Shaping a minibinder against an actinomycete oxidoreductase

A tyrosine sits in a loop of the target, offering a binder an aromatic ring to lean on and a hydroxyl for hydrogen bonding. The target is an aryl-alcohol dehydrogenase-like predicted oxidoreductase from Actinomycetes, and the binder is a helical protein of 63 residues. All structures and outcomes here are computed predictions, untested by experiment.

Target sequence: MTSRHAADDASRPTIPTRQLGATGITAPAIGIGCWAIGGPDDNLGMPMGWSTGANEDESLTGLEKAWECGARLYDTADVYGHGKSERLLGRLVAQVPRKEIVLASKVGYCAGTAEHGFEPRHMRRQLEQSLDNLKTDHLDIYAFHHPNFGTDDRWLQPAIEAMRTFRDQGLIRAIGMRGPHRFALDRLTTPPDHRGDKVARFKALFDKIEPDVLAIRDNLLTPSAQSDGIFSFADQQNVGILISKPLGQGLLTGAYRPDTQPTFGLGDHRLRKRWFQPDAIEIIDTGLNHLRAIVGTRTEDLISVALWACLDRSPNAIALAGFTSPDQVAMNLRSLNPRPVLEKIAAARKIMTEVQKQLDATGETILPSQPCDERHLPSTQN

Starting binder: MTKEEILEVVEFIEEEKKFYKSPHSLLFYLVENFDDLDDLKEIVMHANKMTFEEVIEKVKELL

Folding the sequences together gives this model.
Amino acid sequence: MTSRHAADDASRPTIPTRQLGATGITAPAIGIGCWAIGGPDDNLGMPMGWSTGANEDESLTGLEKAWECGARLYDTADVYGHGKSERLLGRLVAQVPRKEIVLASKVGYCAGTAEHGFEPRHMRRQLEQSLDNLKTDHLDIYAFHHPNFGTDDRWLQPAIEAMRTFRDQGLIRAIGMRGPHRFALDRLTTPPDHRGDKVARFKALFDKIEPDVLAIRDNLLTPSAQSDGIFSFADQQNVGILISKPLGQGLLTGAYRPDTQPTFGLGDHRLRKRWFQPDAIEIIDTGLNHLRAIVGTRTEDLISVALWACLDRSPNAIALAGFTSPDQVAMNLRSLNPRPVLEKIAAARKIMTEVQKQLDATGETILPSQPCDERHLPSTQN
Amino acid sequence: MTKEEILEVVEFIEEEKKFYKSPHSLLFYLVENFDDLDDLKEIVMHANKMTFEEVIEKVKELL
């Protein structure tokens, strides 16, 4: 009798495990962000490069590939493709042991016929739909997707009570919320009546919600000083962290270069994104070349340092890598090993701080600025 | 949001609406990809019930 079946998994990549704060949830340090697999069902160009309906099989294959490579945490939301992301993930969930997969979803961007997305009866309807889409009777993490609770926070306390009721009923294990993109005075150019103290607002919501998990955007294109405060805060509270966009939507992998800029179809929005413009790509590419001199010249070397720069922010953090192909998934997961030495991660942050300064100097805001170089939206040239 | 930002959002919606099946998808793209658009989030959650013209008018009400 051969035992070859039991031993033939020894070649799978080893992903170190993390505990998400005080939740009791343990998962590999890289999880799967499922925003991109929601696809463009509701628009012609929303996902970067995805065509309407053409890639559902690749999305499922990518989810399955992530499982085969050792991923166990998957993050989605009701709004991603208006349930499509959850339904695709549910096909994987139906094929694997439920105890071995950690499922996170979100609520708040879809009000349906309700007065507000956080109306408690509506939140229950959305949760029930999410559980049905995901082919499960419970979620590990369920998050408030945004901080708007209506006029005078009318829906805040009822929504908190709803989430706590769901947890008491065993429908969810942990309550999540989003942290702000910046945890510092980073809006000094915005008029005072529009700035709001986002840190004070976040802390007020945190104190009332008492979340178990925070979702935080972080990567090497984001100045670490703008986010150090929220990582320290989360660690002091023993709160788990899910880090989104750790690869900068691919910009940190070297996939976008000045001399091989891809031609995107008419209506593709990647050409309009702030950091996908030709001048930004040139700045980023120059920085990545300096980074290669320190960490190695392979794509995996860039991915490794980008992921570990995020993971070293907190022992309570899991990084959520997105994908648009199964090959991206496999590369992301195998790139976690070996871990770069701390001196290389620190040197990488130093290099990328200069990139961040150069990107800021282009004058790009959240919406189109008026750099003298013009607006080439919606047209492109290669 | 400043008055200039509100007007820029209106212009963006007018230019881009032909690429989106619904106003909800366009607004969700905006609030998830640009940091300073938090005032739009309550409009986003209702945008499935609205036309692009209605969304534009709601955004203009922020002026």

Each variant makes one or more swaps in the parent, the best binder so far.

We begin with E8H in helix 1, where Glu8 only grazes target Leu367. Compared with the parent, E8H produces tighter predicted binding, and it is kept. His8 brushes target Ile366 instead, a contact too faint to explain the gain.

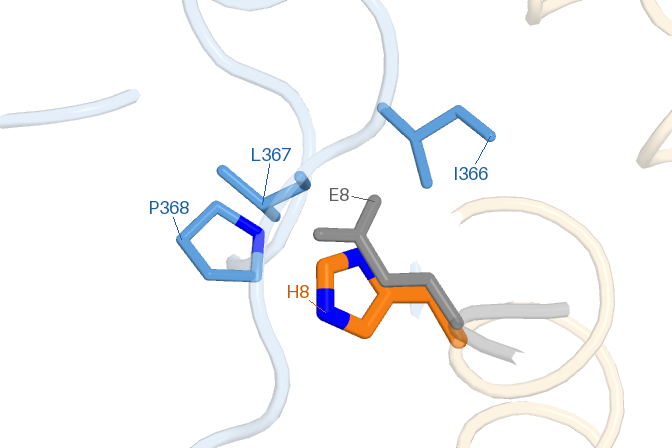
E8H, with the old side chain gray, the new one orange, and target Ile366, Leu367 and Pro368 blue. The close-ups each come from a single predicted structure, whose polar contacts are dashed; the text goes by what most predictions agree on, which may be fewer bonds.

Next come H8Q, D36G and K49I. Binder His8 lies near target Ile366, loop residue Asp36 forms salt bridges with target Arg187 and Lys198, and Lys49, in another binder loop, hydrogen-bonds to the backbone of target Gly112. This variant is expected to bind far less avidly than the parent, which stays. It cannot be placed reliably on the target. Lost polar contacts or a floppier glycine loop could be responsible, but no swap is isolated.

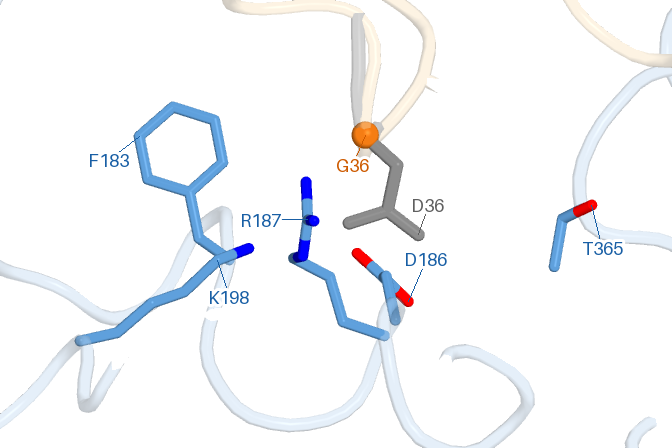
D36G laid onto the parent's pose, with target Asp186, Arg187 and Lys198.

Now pair Y20F with K41I. The binder's loop residue Tyr20 skims target His269, while Lys41 in helix 3 rests against target Tyr109 and His146. The pair greatly weakens predicted binding and is dropped. No dependable bound arrangement emerges, and the old contacts do not reveal why.

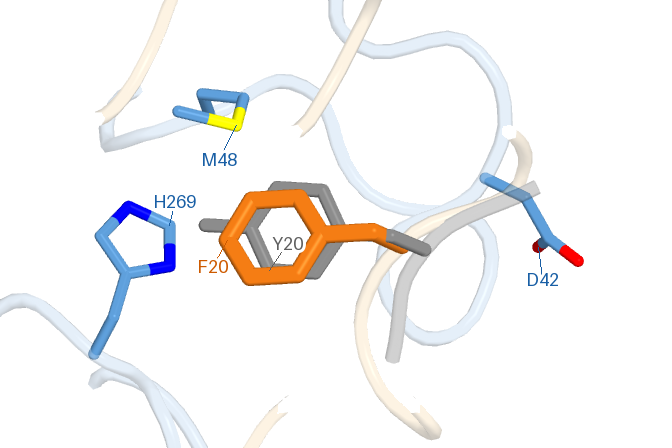
Y20F laid onto the parent's pose, with target Asp42, Met48 and His269.

Another variant combines K41I with M45Q, a turn further along helix 3. Both old residues touch target Tyr109 and His146, and Met45 also meets target His116 and shares a backbone hydrogen bond with target Ala111. These swaps render the modelled binder stickier, and both carry forward. Ile41 keeps its predecessor's partners and adds target Asn148. Gln45 retains the Ala111 bond and hydrogen-bonds to target His116 and the backbone of Gly117. An amide can satisfy polar groups that methionine cannot, which plausibly helps, although the credit belongs to the pair.

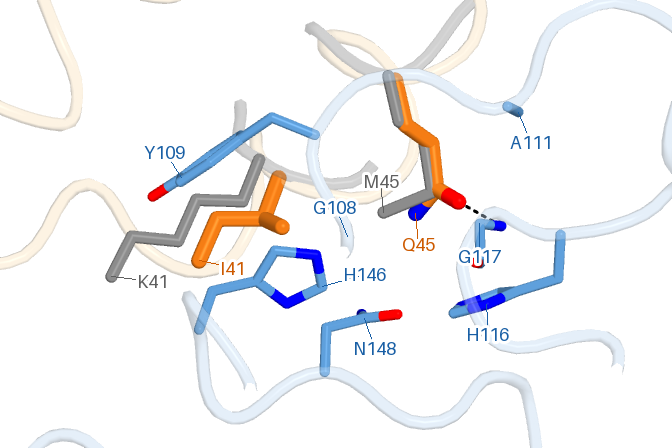
M45Q and K41I among target Tyr109, Ala111, His116, Gly117, His146 and Asn148.

Consider F19V with L37F. Phe19 in helix 1 lies against target Leu266 and Gly267, whereas the binder's loop residue Leu37 has no lasting partner on the target. The prediction flags an affinity loss, so the parent stands. Val19 makes only glancing contacts, Phe37 reaches target Ile366, and binder Lys49 loses its bond to target Gly112. Either swap might be responsible.

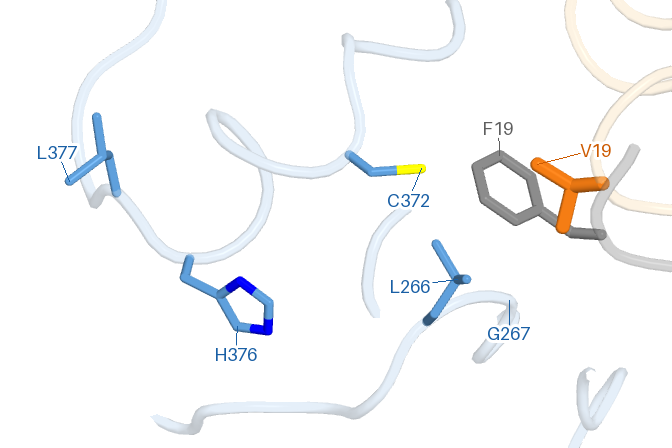
F19V with target Leu266, Gly267 and Cys372.

E16T, Y20F and V44M then arrive together. Glu16 in helix 1 forms a salt bridge with target Arg272, binder Tyr20 grazes target Gly267 and His269, and Val44 in helix 3 sits on target Tyr109. Relative to the parent, the trio produces looser predicted binding and is set aside. Thr16 brushes target Leu266 and Gly267, and Phe20 meets target Asn43. Met44 stays on Tyr109, but binder Gln45 loses hold of target Tyr109 and Ala111, suggesting that the longer side chain displaces its neighbor.

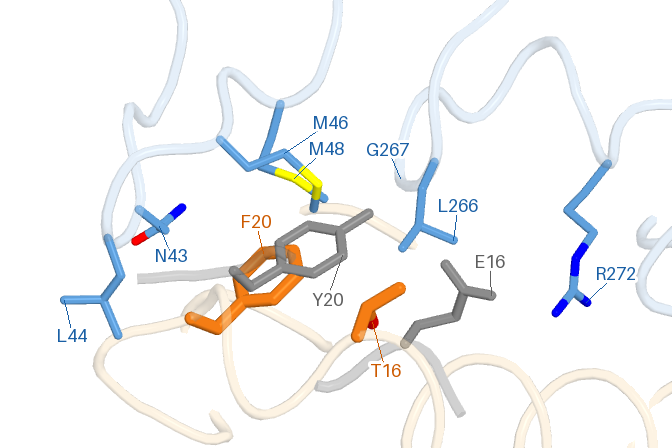
Y20F and E16T with target Asn43, Met48, Leu266, Gly267 and Arg272.

L26V, in helix 2, and L37F replace binder leucines that make no sustained contact with the target. The variant is expected to bind less avidly than the parent and is not kept. Val26 just reaches target Arg272 and Phe37 meets target Ile366, while the binder shifts and its Phe28 leaves target Tyr80. The leucines may help set the binder's shape.

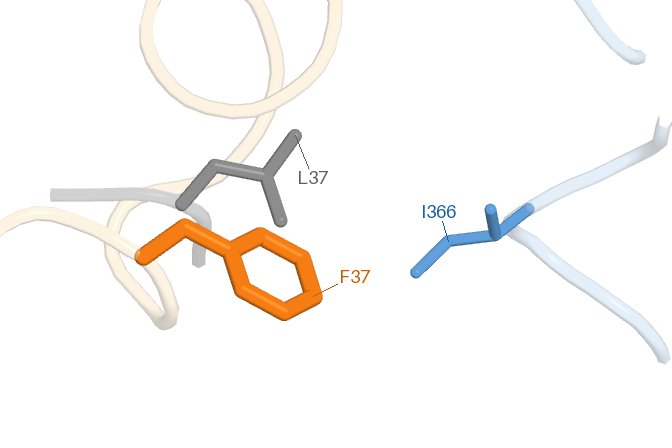
L37F beside target Ile366.

Now take V44M alone, replacing the valine that rests on target Tyr109. It sharply weakens predicted binding, so valine stays. Met44 still touches the tyrosine, but binder Gln45 again loses both that ring and its backbone bond to target Ala111. A compact side chain at position 44 probably lets helix 3 sit close to this target loop.

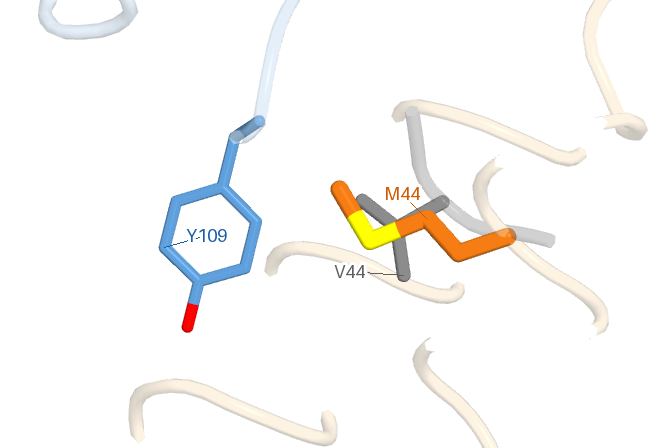
V44M beside target Tyr109.

I6V shortens a helix 1 side chain with no persistent contact on the target. It renders the modelled binder less sticky and is discarded. Val6 finds no partner either, and binder Phe34 parts from target Thr365. The effect is presumably indirect, perhaps through the binder's own packing.

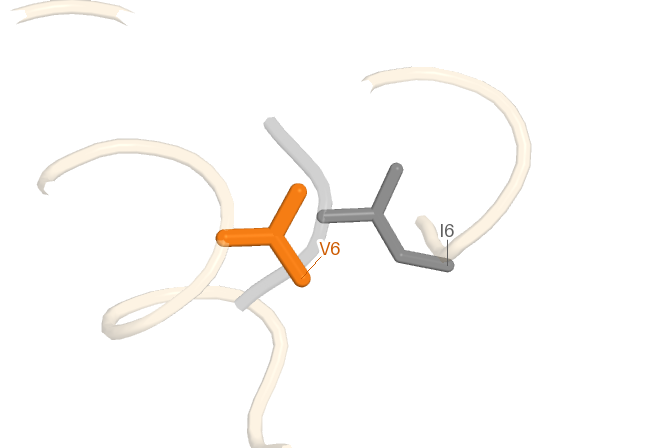
I6V, with no target residue near enough to draw.

The next variant joins Y20F to L37F. Binder Tyr20 lightly touches target Gly267 and His269, and Leu37 has no regular partner. The prediction flags a loss of affinity, and the parent remains. Phe20 settles on target Met48 and Phe37 on target Ile366. Both are reasonable nonpolar pairings, so these contacts do not explain the loss.

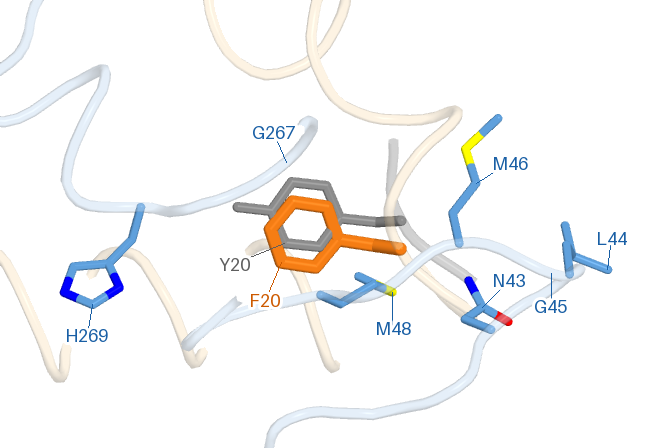
Y20F with target Met46, Met48, Gly267 and His269.

Now combine E16T with Y20F, replacing the glutamate that pairs with target Arg272 and the tyrosine beside target Gly267 and His269. Compared with the parent, this produces tighter predicted binding, and both swaps are kept. Thr16 rests on target Leu266 and Gly267, Phe20 lies on target Met48, and binder Tyr29 gains hydrogen bonds to target His269. Less polar side chains may suit this leucine and methionine patch well enough to repay the lost salt bridge. The same pair fell behind when V44M came with it, which points again to Met44.

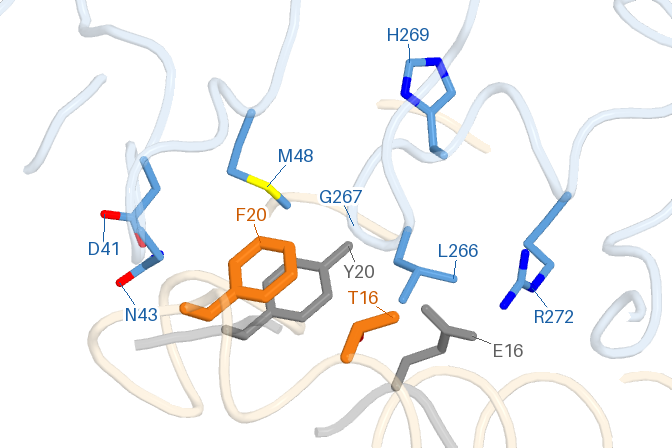
Y20F and E16T with target Met48, Leu266, Gly267, His269 and Arg272.

K17Y changes a helix 1 lysine that has no lasting hold on the target. The mutant is expected to bind less avidly than the parent, so lysine stays. Tyr17 gains no partner, yet the binder moves and its His8 loses target Ile366 and Leu367. That loss may matter, though the contacts do not say what causes the movement.

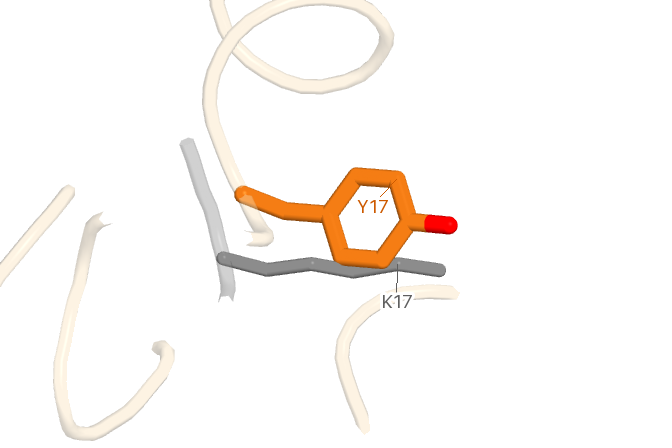
K17Y, with no target residue within drawing range.

Take L37F by itself, at the binder loop position where leucine does not engage the target. It greatly weakens predicted binding and is rejected. Phe37 again meets target Ile366, while binder Tyr29 leaves target Gly49, too small a change to explain the drop. The larger ring may disturb the loop between helices 2 and 3. An added contact need not be an improvement.

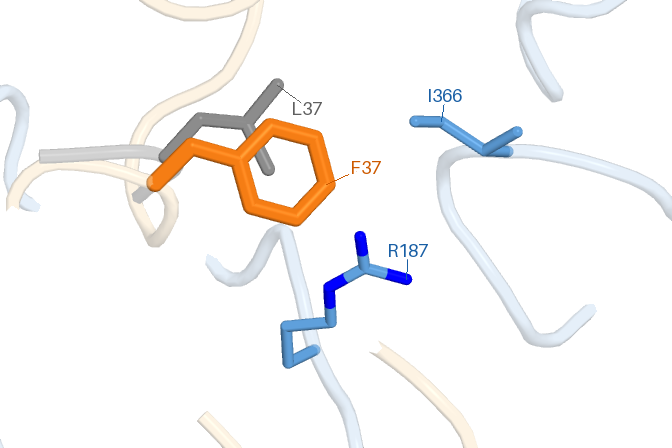
L37F with target Arg187 and Ile366.

L37F is then paired with F52D in helix 4, and neither old residue regularly touches the target. The swaps render the modelled binder far less sticky, and the parent stands. Phe37 reaches target Ile366, Asp52 has no partner, and the binder shifts, separating its His8 from target Pro368 and its Glu15 from target Ser369. A charge in place of an aromatic ring could upset the fold, but L37F alone already brings a large loss.

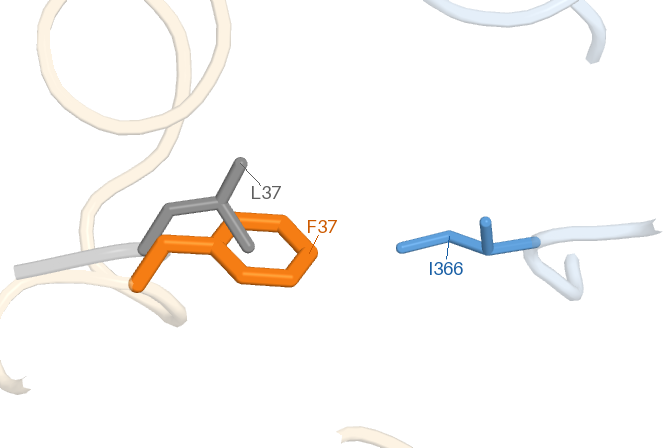
L37F next to target Ile366.

Consider F19V, Y29S and N33Q together. Binder Phe19 lies on target Met46, Met48 and Leu266. In helix 2, Tyr29 touches target Gly49 and hydrogen-bonds to target Gly267 and His269, while Asn33 meets His269 and bonds through its backbone to target Lys273. The prediction flags an affinity gain, and all three are kept. Val19 retains the same partners, Ser29 lets go of the target, and Gln33 adds side-chain hydrogen bonds to target Gln249 and Lys273. Glutamine's longer reach plausibly helps, but no swap is isolated.

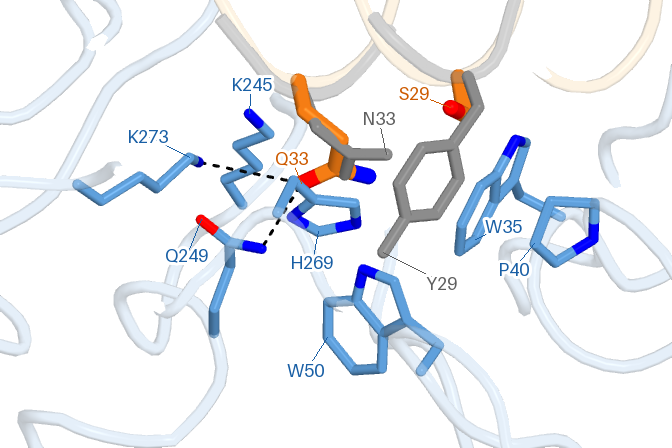
N33Q and Y29S with target Trp35, Gln249, His269 and Lys273.

This last variant is the best overall, predicted to bind far better than the start. It carries E8H, E16T, F19V, Y20F, Y29S, N33Q, K41I and M45Q.

Final binder: MTKEEILHVVEFIEETKKVFKSPHSLLFSLVEQFDDLDDLIEIVQHANKMTFEEVIEKVKELL

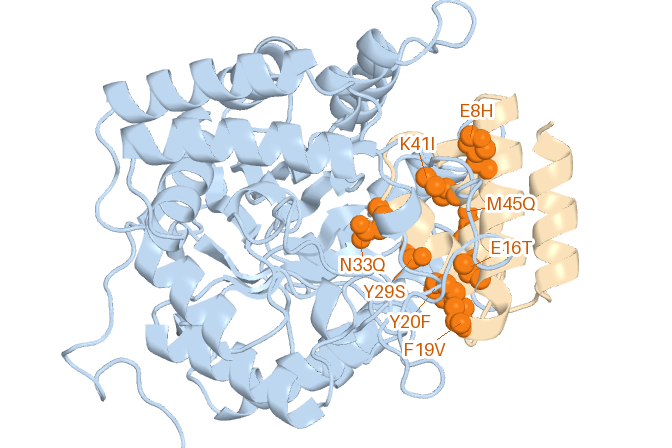
The final complex, with the target pale blue, the binder pale orange and the changed side chains as orange spheres.

What does this target want? The predictions favor surrounding its Tyr109 with nonpolar binder side chains: Phe28, Val31, Ile41 and a compact Val44. Beside them, an amide at position 45 bonds to target His116 and Gly117. A second patch, formed by target Met46, Met48 and Leu266, suits the uncharged Thr16, Val19 and Phe20, while binder His8, Phe12 and Phe34 gather their rings around target Ile366. Polar residues complete the interface, with Gln33 reaching target Gln249 and Lys273, and Asp35 and Asp38 pairing with target Arg217 and Arg178.

The predictions disfavor methionine at binder position 44 and phenylalanine at 37, each of which loses in every combination tried, as well as changing His8, Asp36 and Lys49 together. They also favor keeping Ile6 and Lys17, since even a residue with no lasting contact can affect how the binder meets its target.